Engineer: The target is a polymerase nucleotidyl transferase domain-containing protein from Candidatus Daviesbacteria, possibly just one domain: MGAETESRIDLARQATDLIVTYSRPQVRQVILFGSVARGQARPESDIDLCVVVPKWQDLEEGLLMERLREHLVVNRITVGPGAGEVHLHLFDELYLQQVAHEYMPELDEITLGVVAGIRKGRVLFG

The starting binder is a nanobody, numbered sequentially rather than by an antibody scheme: EVQLVESGGGLVQPGGSLRLSCAASGRSFRVYPIGWFRQAPGKGRELVASISPIDGSTYYPDSVEGRFTISRDNAKRMVYLQMNSLRAEDTAVYYCAATLGLSFSSPLSYWGQGTQVTVSS

Structure prediction before any mutation:
């Protein structure tokens, strides 16, 4: 695991602490996935976090991701200019279960890659 | 990947109705939450309706609740926005969007090119 991966895991843990502290509704899990979770981070790699909440009502308000991003910016959780970003992927528990189990055969290659990556991801909280 | 094409926009008088359609393509359409957004000139995009692929539950902001209805037909790969009791402030370009997960700003979000709705007396 290289220096790029180690630094991004540390940032992912910092982001996770903020997400858990400031999120509404209560976060159930935060899962690191993608190249960082696989130990394959490069200087341009994003930090991909799957944030799992109990119910999808927060998507309906449209503001949860903006609030979480604001907290990340205020607390300087960034990978720097020209580097990748912290990407938040919001799922509720039921949606994640259905996409990961019942709908897997119907997924296109890109969607399948993301869902499989989350299933094999590194749980940072929960 | 999902491709989205909106249609049904046009000019309508205040108090009138319009039905927007969103034709979708892609194998994963059925599992994506779908939303309708609007953008008036000089303003940001505003979510006006969304529908869950899981249980069909819907969300509307106060500005359109009771007037707009989103519906979804997975077999036809269509999403609809029925807009009733239209007002001048509903004038905007309307976009259909699909996302993997619950955030339309995620990297797996897909957007149509938009359809103009103009409410004018």
């Amino acid at each position: 695991m290289g220096a790029e991966t180690e630094s991004r895991i540390d940032l992912a843990r910092q982001a996770t602490d903020l997400i858990v502290t400031y999120s509404r509704p209560q976060v159930r899990q935060v899962i690191l996935f993608g190249s960082v979770a696989r130990g394959q981070a490069r200087p341009e790699s994003d930090i991909d976090l799957c944030v799992v909440v109990p119910k999808w009502q927060d998507l309906e308000e449209g503001l949860l991701m903006e609030r979480l991003r604001e907290h990340l910016v205020v607390n300087r959780i960034t990978v720097g200019p020209g580097a990748g970003e912290v990407h938040l992927h919001l799922f509720d528990e039921l949606y994640l279960q259905q996409v990961a189990h019942e709908y897997m055969p119907e997924l296109d290659e890109i969607t399948l890659g993301v869902v499989a990556g989350i299933r094999k991801g590194r749980v940072l909280f929960g | 990947e999902v491709q989205l094409v909106e249609s049904g926009g046009g000019l309508v008088q205040p108090g009138g109705s319009l039905r927007l359609s969103c034709a979708a393509s892609g194998r994963s359409f059925r599992v994506y939450p779908i939303g309708w957004f609007r953008q008036a000139p000089g303003k940001g995009r505003e979510l006006v309706a969304s529908i869950s692929p899981i249980d069909g539950s819907t969300y509307y902001p106060d500005s359109v609740e009771g007037r707009f209805t989103i519906s979804r037909d997975n077999a036809k790969r269509m999403v609809y926005l029925q807009m009733n009791s239209l007002r001048a402030e509903d004038t905007a370009v309307y976009y259909c969007a699909a996302t993997l997960g619950l955030s339309f700003s995620s990297p797996l979000s897909y957007w149509g090119q938009g359809t103009q709705v103009t409410v004018s007396s």

How does it sit?

Analyst: All structures and binding effects here are computed, not measured. In CDR3, L100 rests against target F91, Y95, T111, V114 and V115, while binder L102 pairs backbones with target L90. CDR2 meets target W56 and the helix around Y95. In CDR1, R30 forms a salt bridge with target E106.

Engineer: Rate L100->K, on that patch around target F91, as positive, negative or null for affinity.

Analyst: Strongly negative in the prediction, with no reliable pose. A charge probably costs too much to bury in this largely nonpolar pocket.

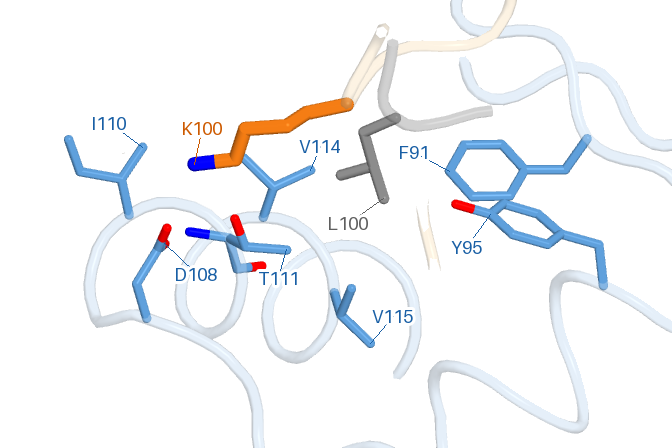
L100->K overlaid on the earlier pose near target F91, Y95 and V114, with the old side chain gray, the new orange and target residues blue. Dashes in these pictures mark polar contacts in a single prediction; only those that persist from model to model count as bonds in the text.

Engineer: Should L100->F, in the same pocket, bind worse than the running best?

Analyst: No, it is predicted to bind better, and is kept. Phenylalanine retains leucine's contacts and reaches target V99, probably filling the pocket more fully.

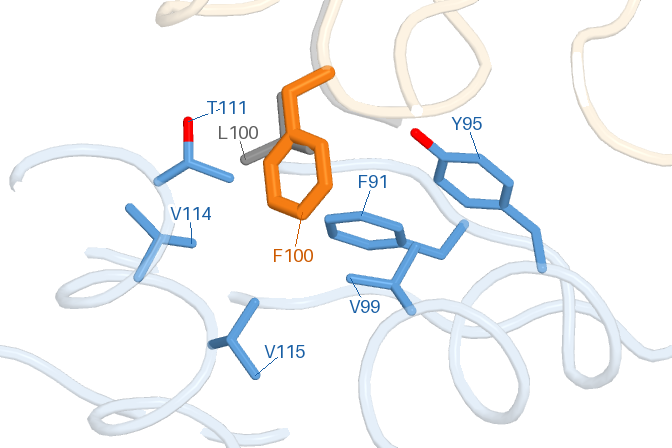
L100->F among target F91, Y95, V99 and V115.

Engineer: F100->L + S109->A restores the pocket leucine and replaces a serine without steady target contact. Does affinity go up or down?

Analyst: Down, as modelled. Leucine touches the same residues as phenylalanine here, and alanine finds no steady partner. Given the previous variant, losing the ring is the likely cause.

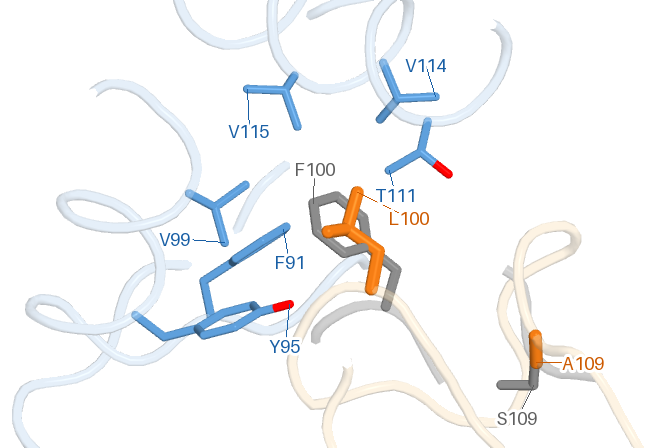
F100->L + S109->A with target F91, Y95 and V99.

Engineer: Binder I54 lies against target Y95. How do you rate I54->D?

Analyst: Strongly negative for predicted affinity, and no dependable pose emerges. Aspartate presumably gives up nonpolar packing and puts a negative charge near target D92.

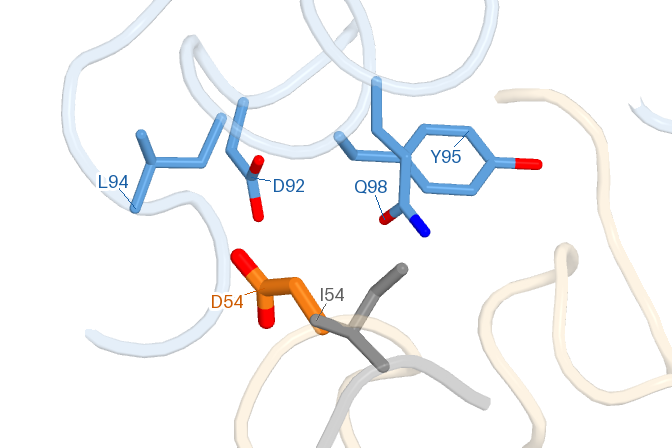
I54->D near target D92, L94, Y95 and Q98.

Engineer: Binder L102 touches target W56, L90, F91 and D92. Should L102->V weaken binding?

Analyst: No, predicted binding improves, making this the running best. Valine keeps those contacts and the backbone pairing and adds target E61, while binder S103 now meets target L90. The shorter side chain may seat the loop better.

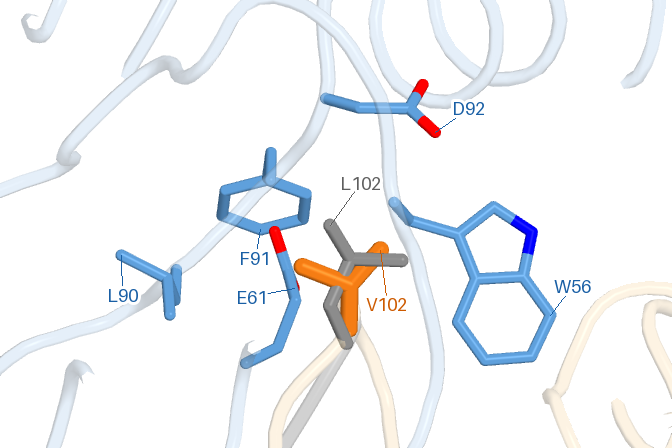
L102->V beside target W56, E61, L90 and F91.

Engineer: Which way does S103->T, at that contact with target L90, push affinity?

Analyst: Far down, by the prediction. The contact survives, but the pose shifts and binder Y59 leaves target L59. The added methyl may be hard to accommodate.

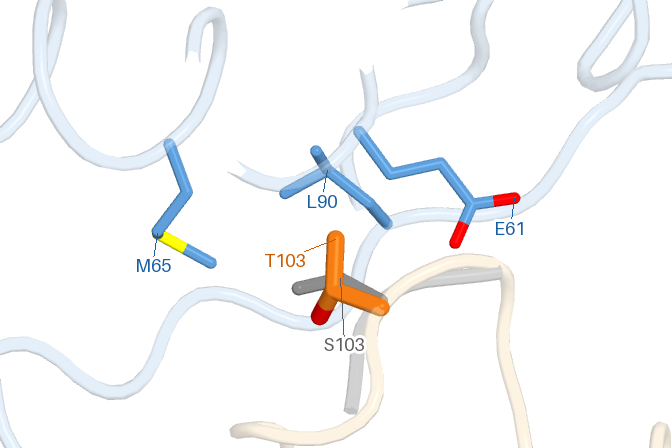
S103->T near target E61, M65 and L90.

Engineer: Binder R30 touches target Y103 and pairs with E106, while binder F100 occupies the pocket. Rate R30->G + F100->L.

Analyst: Strongly negative as computed, without a trustworthy pose. Losing the salt bridge may compound losing the ring, but the glycine mutation is not isolated.

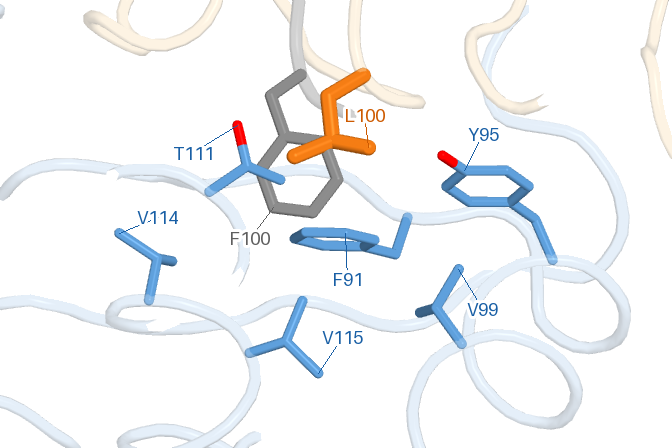
F100->L among target F91, Y95, V99 and T111.

Engineer: Should F100->Y, against target F91 and its pocket neighbours, bind worse than the running best?

Analyst: Yes, far worse in the prediction, which cannot place the binder confidently. The only addition is a hydroxyl, which probably lacks room or a hydrogen-bond partner.

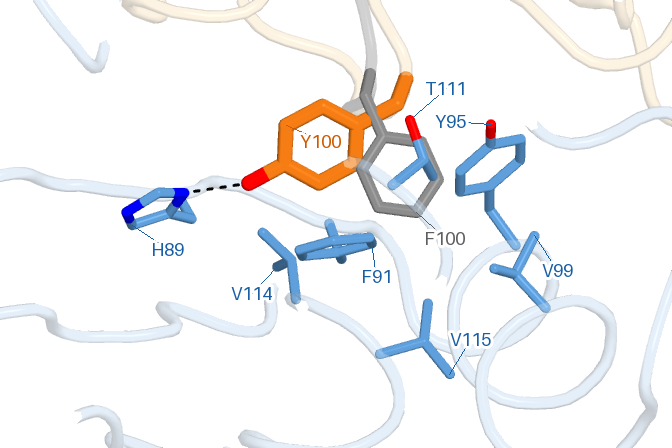
F100->Y near target H89, F91, Y95 and V115.

Engineer: And does F100->I, at the same site, move affinity up or down?

Analyst: Sharply down, as modelled, again with no settled pose. Since leucine does hold a pose, shape seems to matter alongside hydrophobicity: isoleucine branches closer to the backbone.

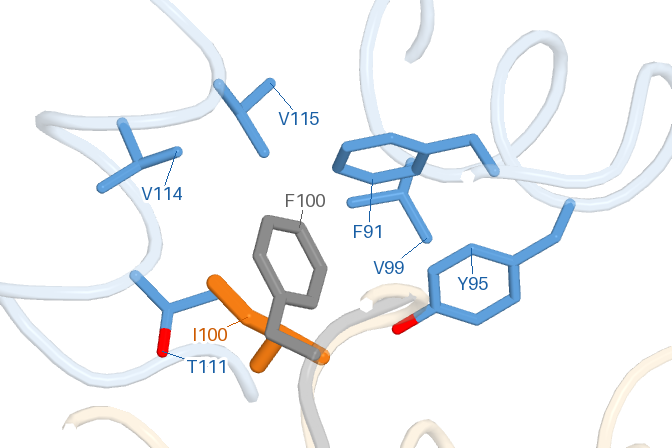
F100->I among target F91, Y95, T111 and V114.

Engineer: Binder I54 now touches target Y95, Q98 and Y103. Is I54->F positive, negative or null?

Analyst: Positive for predicted affinity, so it carries forward. The ring keeps those contacts and adds target V99. Broader packing probably outweighs the lost hydrogen bond from binder Y32 to target T111.

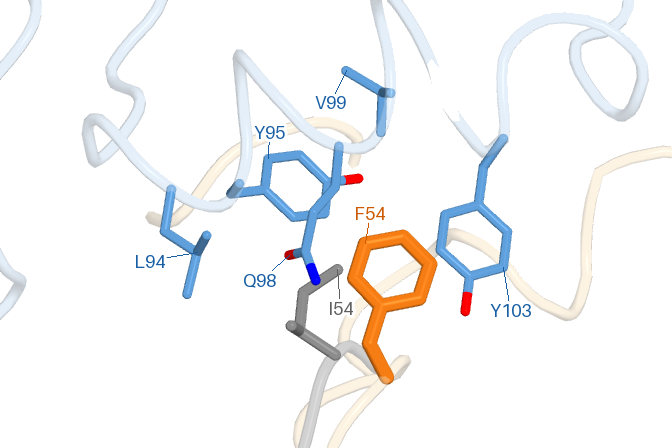
I54->F against target Y95, Q98, V99 and Y103.

Engineer: Binder F104 has no consistent target contact. Should F104->I bind worse?

Analyst: Yes, predicted binding is much worse. Isoleucine gains target E61, M65, L88 and L90, but the pose moves, and binder F54 loses target V99 and Y103. The local gains may come at the expense of overall fit.

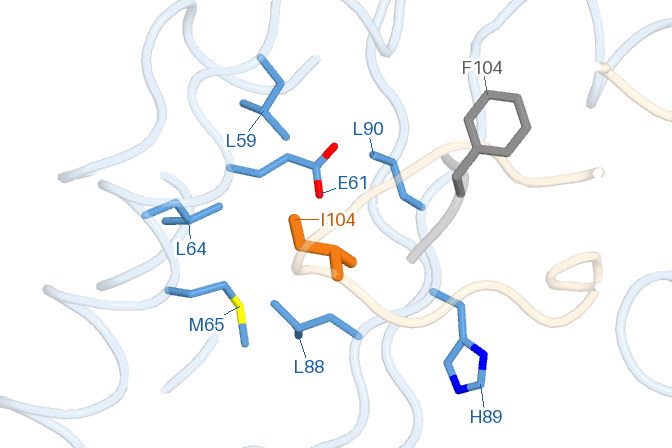
F104->I near target E61, M65, L88 and L90, with the old binder overlaid on the new pose.

Engineer: Binder V31 touches target L107, and its backbone hydrogen-bonds to target Y95. Does V31->I raise or lower affinity?

Analyst: Neither, it seems from the prediction, so valine stays. Isoleucine keeps both interactions and adds target E106, with no evident benefit.

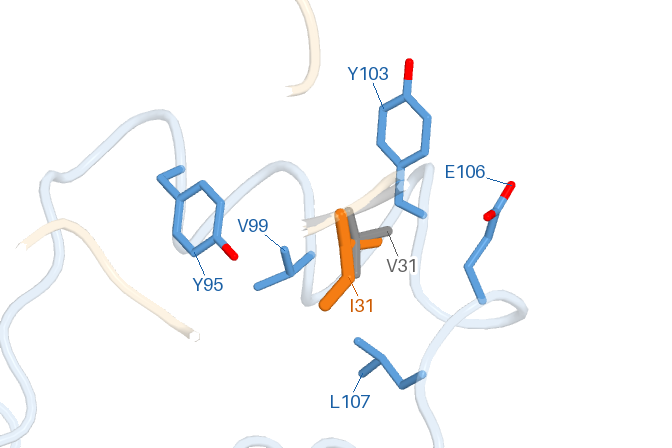
V31->I beside target Y95, E106 and L107.

Engineer: Binder S105 touches target M65, and binder P107 lies on target H87, L88 and H89. Rate S105->F + P107->D.

Analyst: Strongly negative as computed, with no convincing pose. Added bulk, added charge or lost proline rigidity could be responsible; this pair cannot separate them.

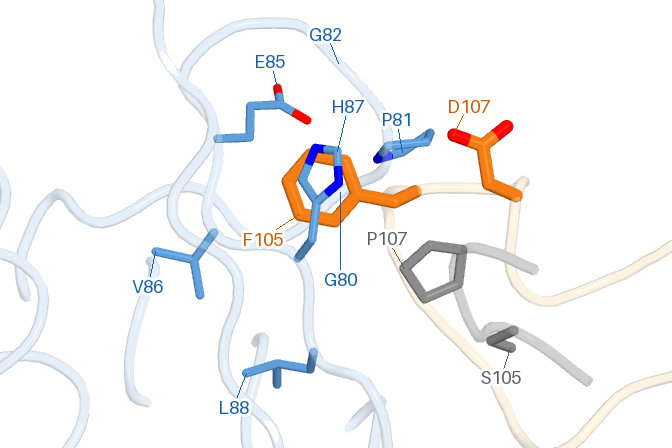
S105->F + P107->D overlaid on the earlier pose near target P81, E85, H87 and L88.

Engineer: Binder P33 rests on target Y95, while binder S52 currently lacks a steady partner. Should P33->S + S52->Y bind worse?

Analyst: No, it is expected to bind better, and both mutations stay. Serine only grazes target Y95, but tyrosine lies against target W56, D92, L94 and Y95, hydrogen-bonding to D92 and the Y95 backbone. Binder S57 and Y59 also engage target W56. Tyrosine plausibly drives the gain, though neither mutation appears alone.

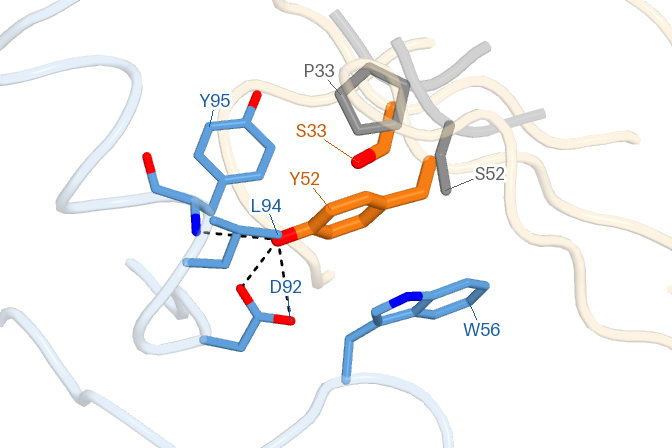
P33->S + S52->Y with target W56, D92, L94 and Y95.

Engineer: The backbone of binder G101 hydrogen-bonds to target Y95. Does G101->T push affinity up or down?

Analyst: Far down, in the prediction. Threonine keeps that bond and adds target H89, L90 and F91, but binder V31 loses target E106 and binder T58 loses target Q57. A side chain here may strain the loop.

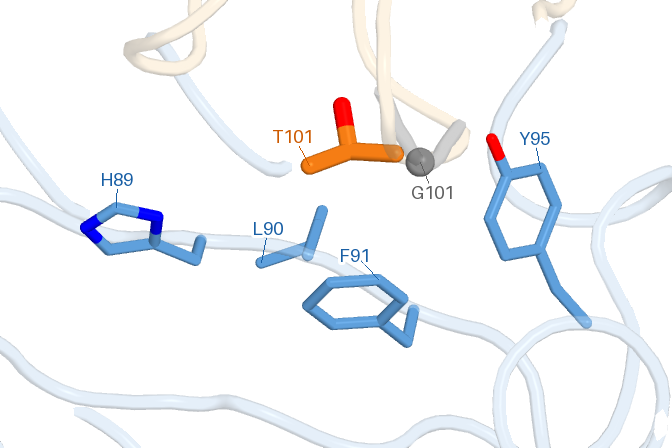
G101->T near target H89, L90, F91 and Y95.

Engineer: How do you rate G101->V, replacing that same glycine by target Y95?

Analyst: Strongly negative for predicted affinity, leaving the pose uncertain. Like threonine, valine branches beside the backbone, suggesting this spot needs glycine's smallness or flexibility.

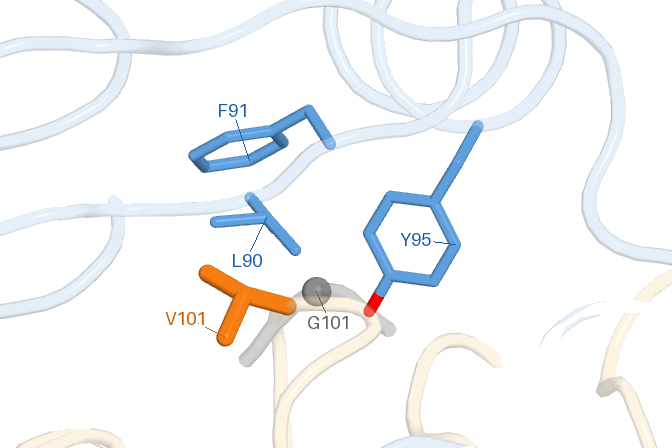
G101->V near target L90, F91 and Y95.

Engineer: Which design comes out best overall?

Analyst: The one carrying P33->S + S52->Y + I54->F + L100->F + L102->V, with a confidently modelled interface and far better predicted binding than the start: EVQLVESGGGLVQPGGSLRLSCAASGRSFRVYSIGWFRQAPGKGRELVASIYPFDGSTYYPDSVEGRFTISRDNAKRMVYLQMNSLRAEDTAVYYCAATFGVSFSSPLSYWGQGTQVTVSS

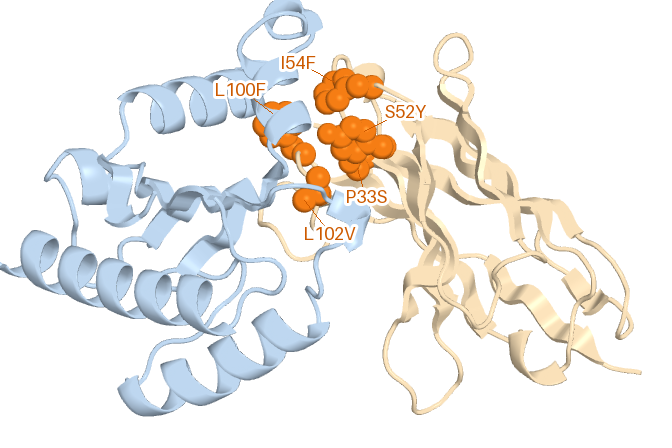
The final complex, with the target pale blue, the binder pale orange and mutated side chains as orange spheres.

Engineer: What does this target want from a binder?

Analyst: The predictions favor aromatic rings around the target's Y95 helix: binder F100 in the nonpolar pocket, F54 against target V99 and Y103, and binder Y52, introduced alongside S33, bonding to target D92. They also favor a compact binder G101, V102 and S103 along the target's L90 strand. Keeping binder R30 and P107 looks prudent, though that evidence comes from paired mutations.

On the binder, they argue against aspartate at 54; a charge, hydroxyl or branching beside the backbone at 100; such branching at 101 or 103; and isoleucine at 104. Extra contacts seem worthwhile only when the rest of the interface stays seated.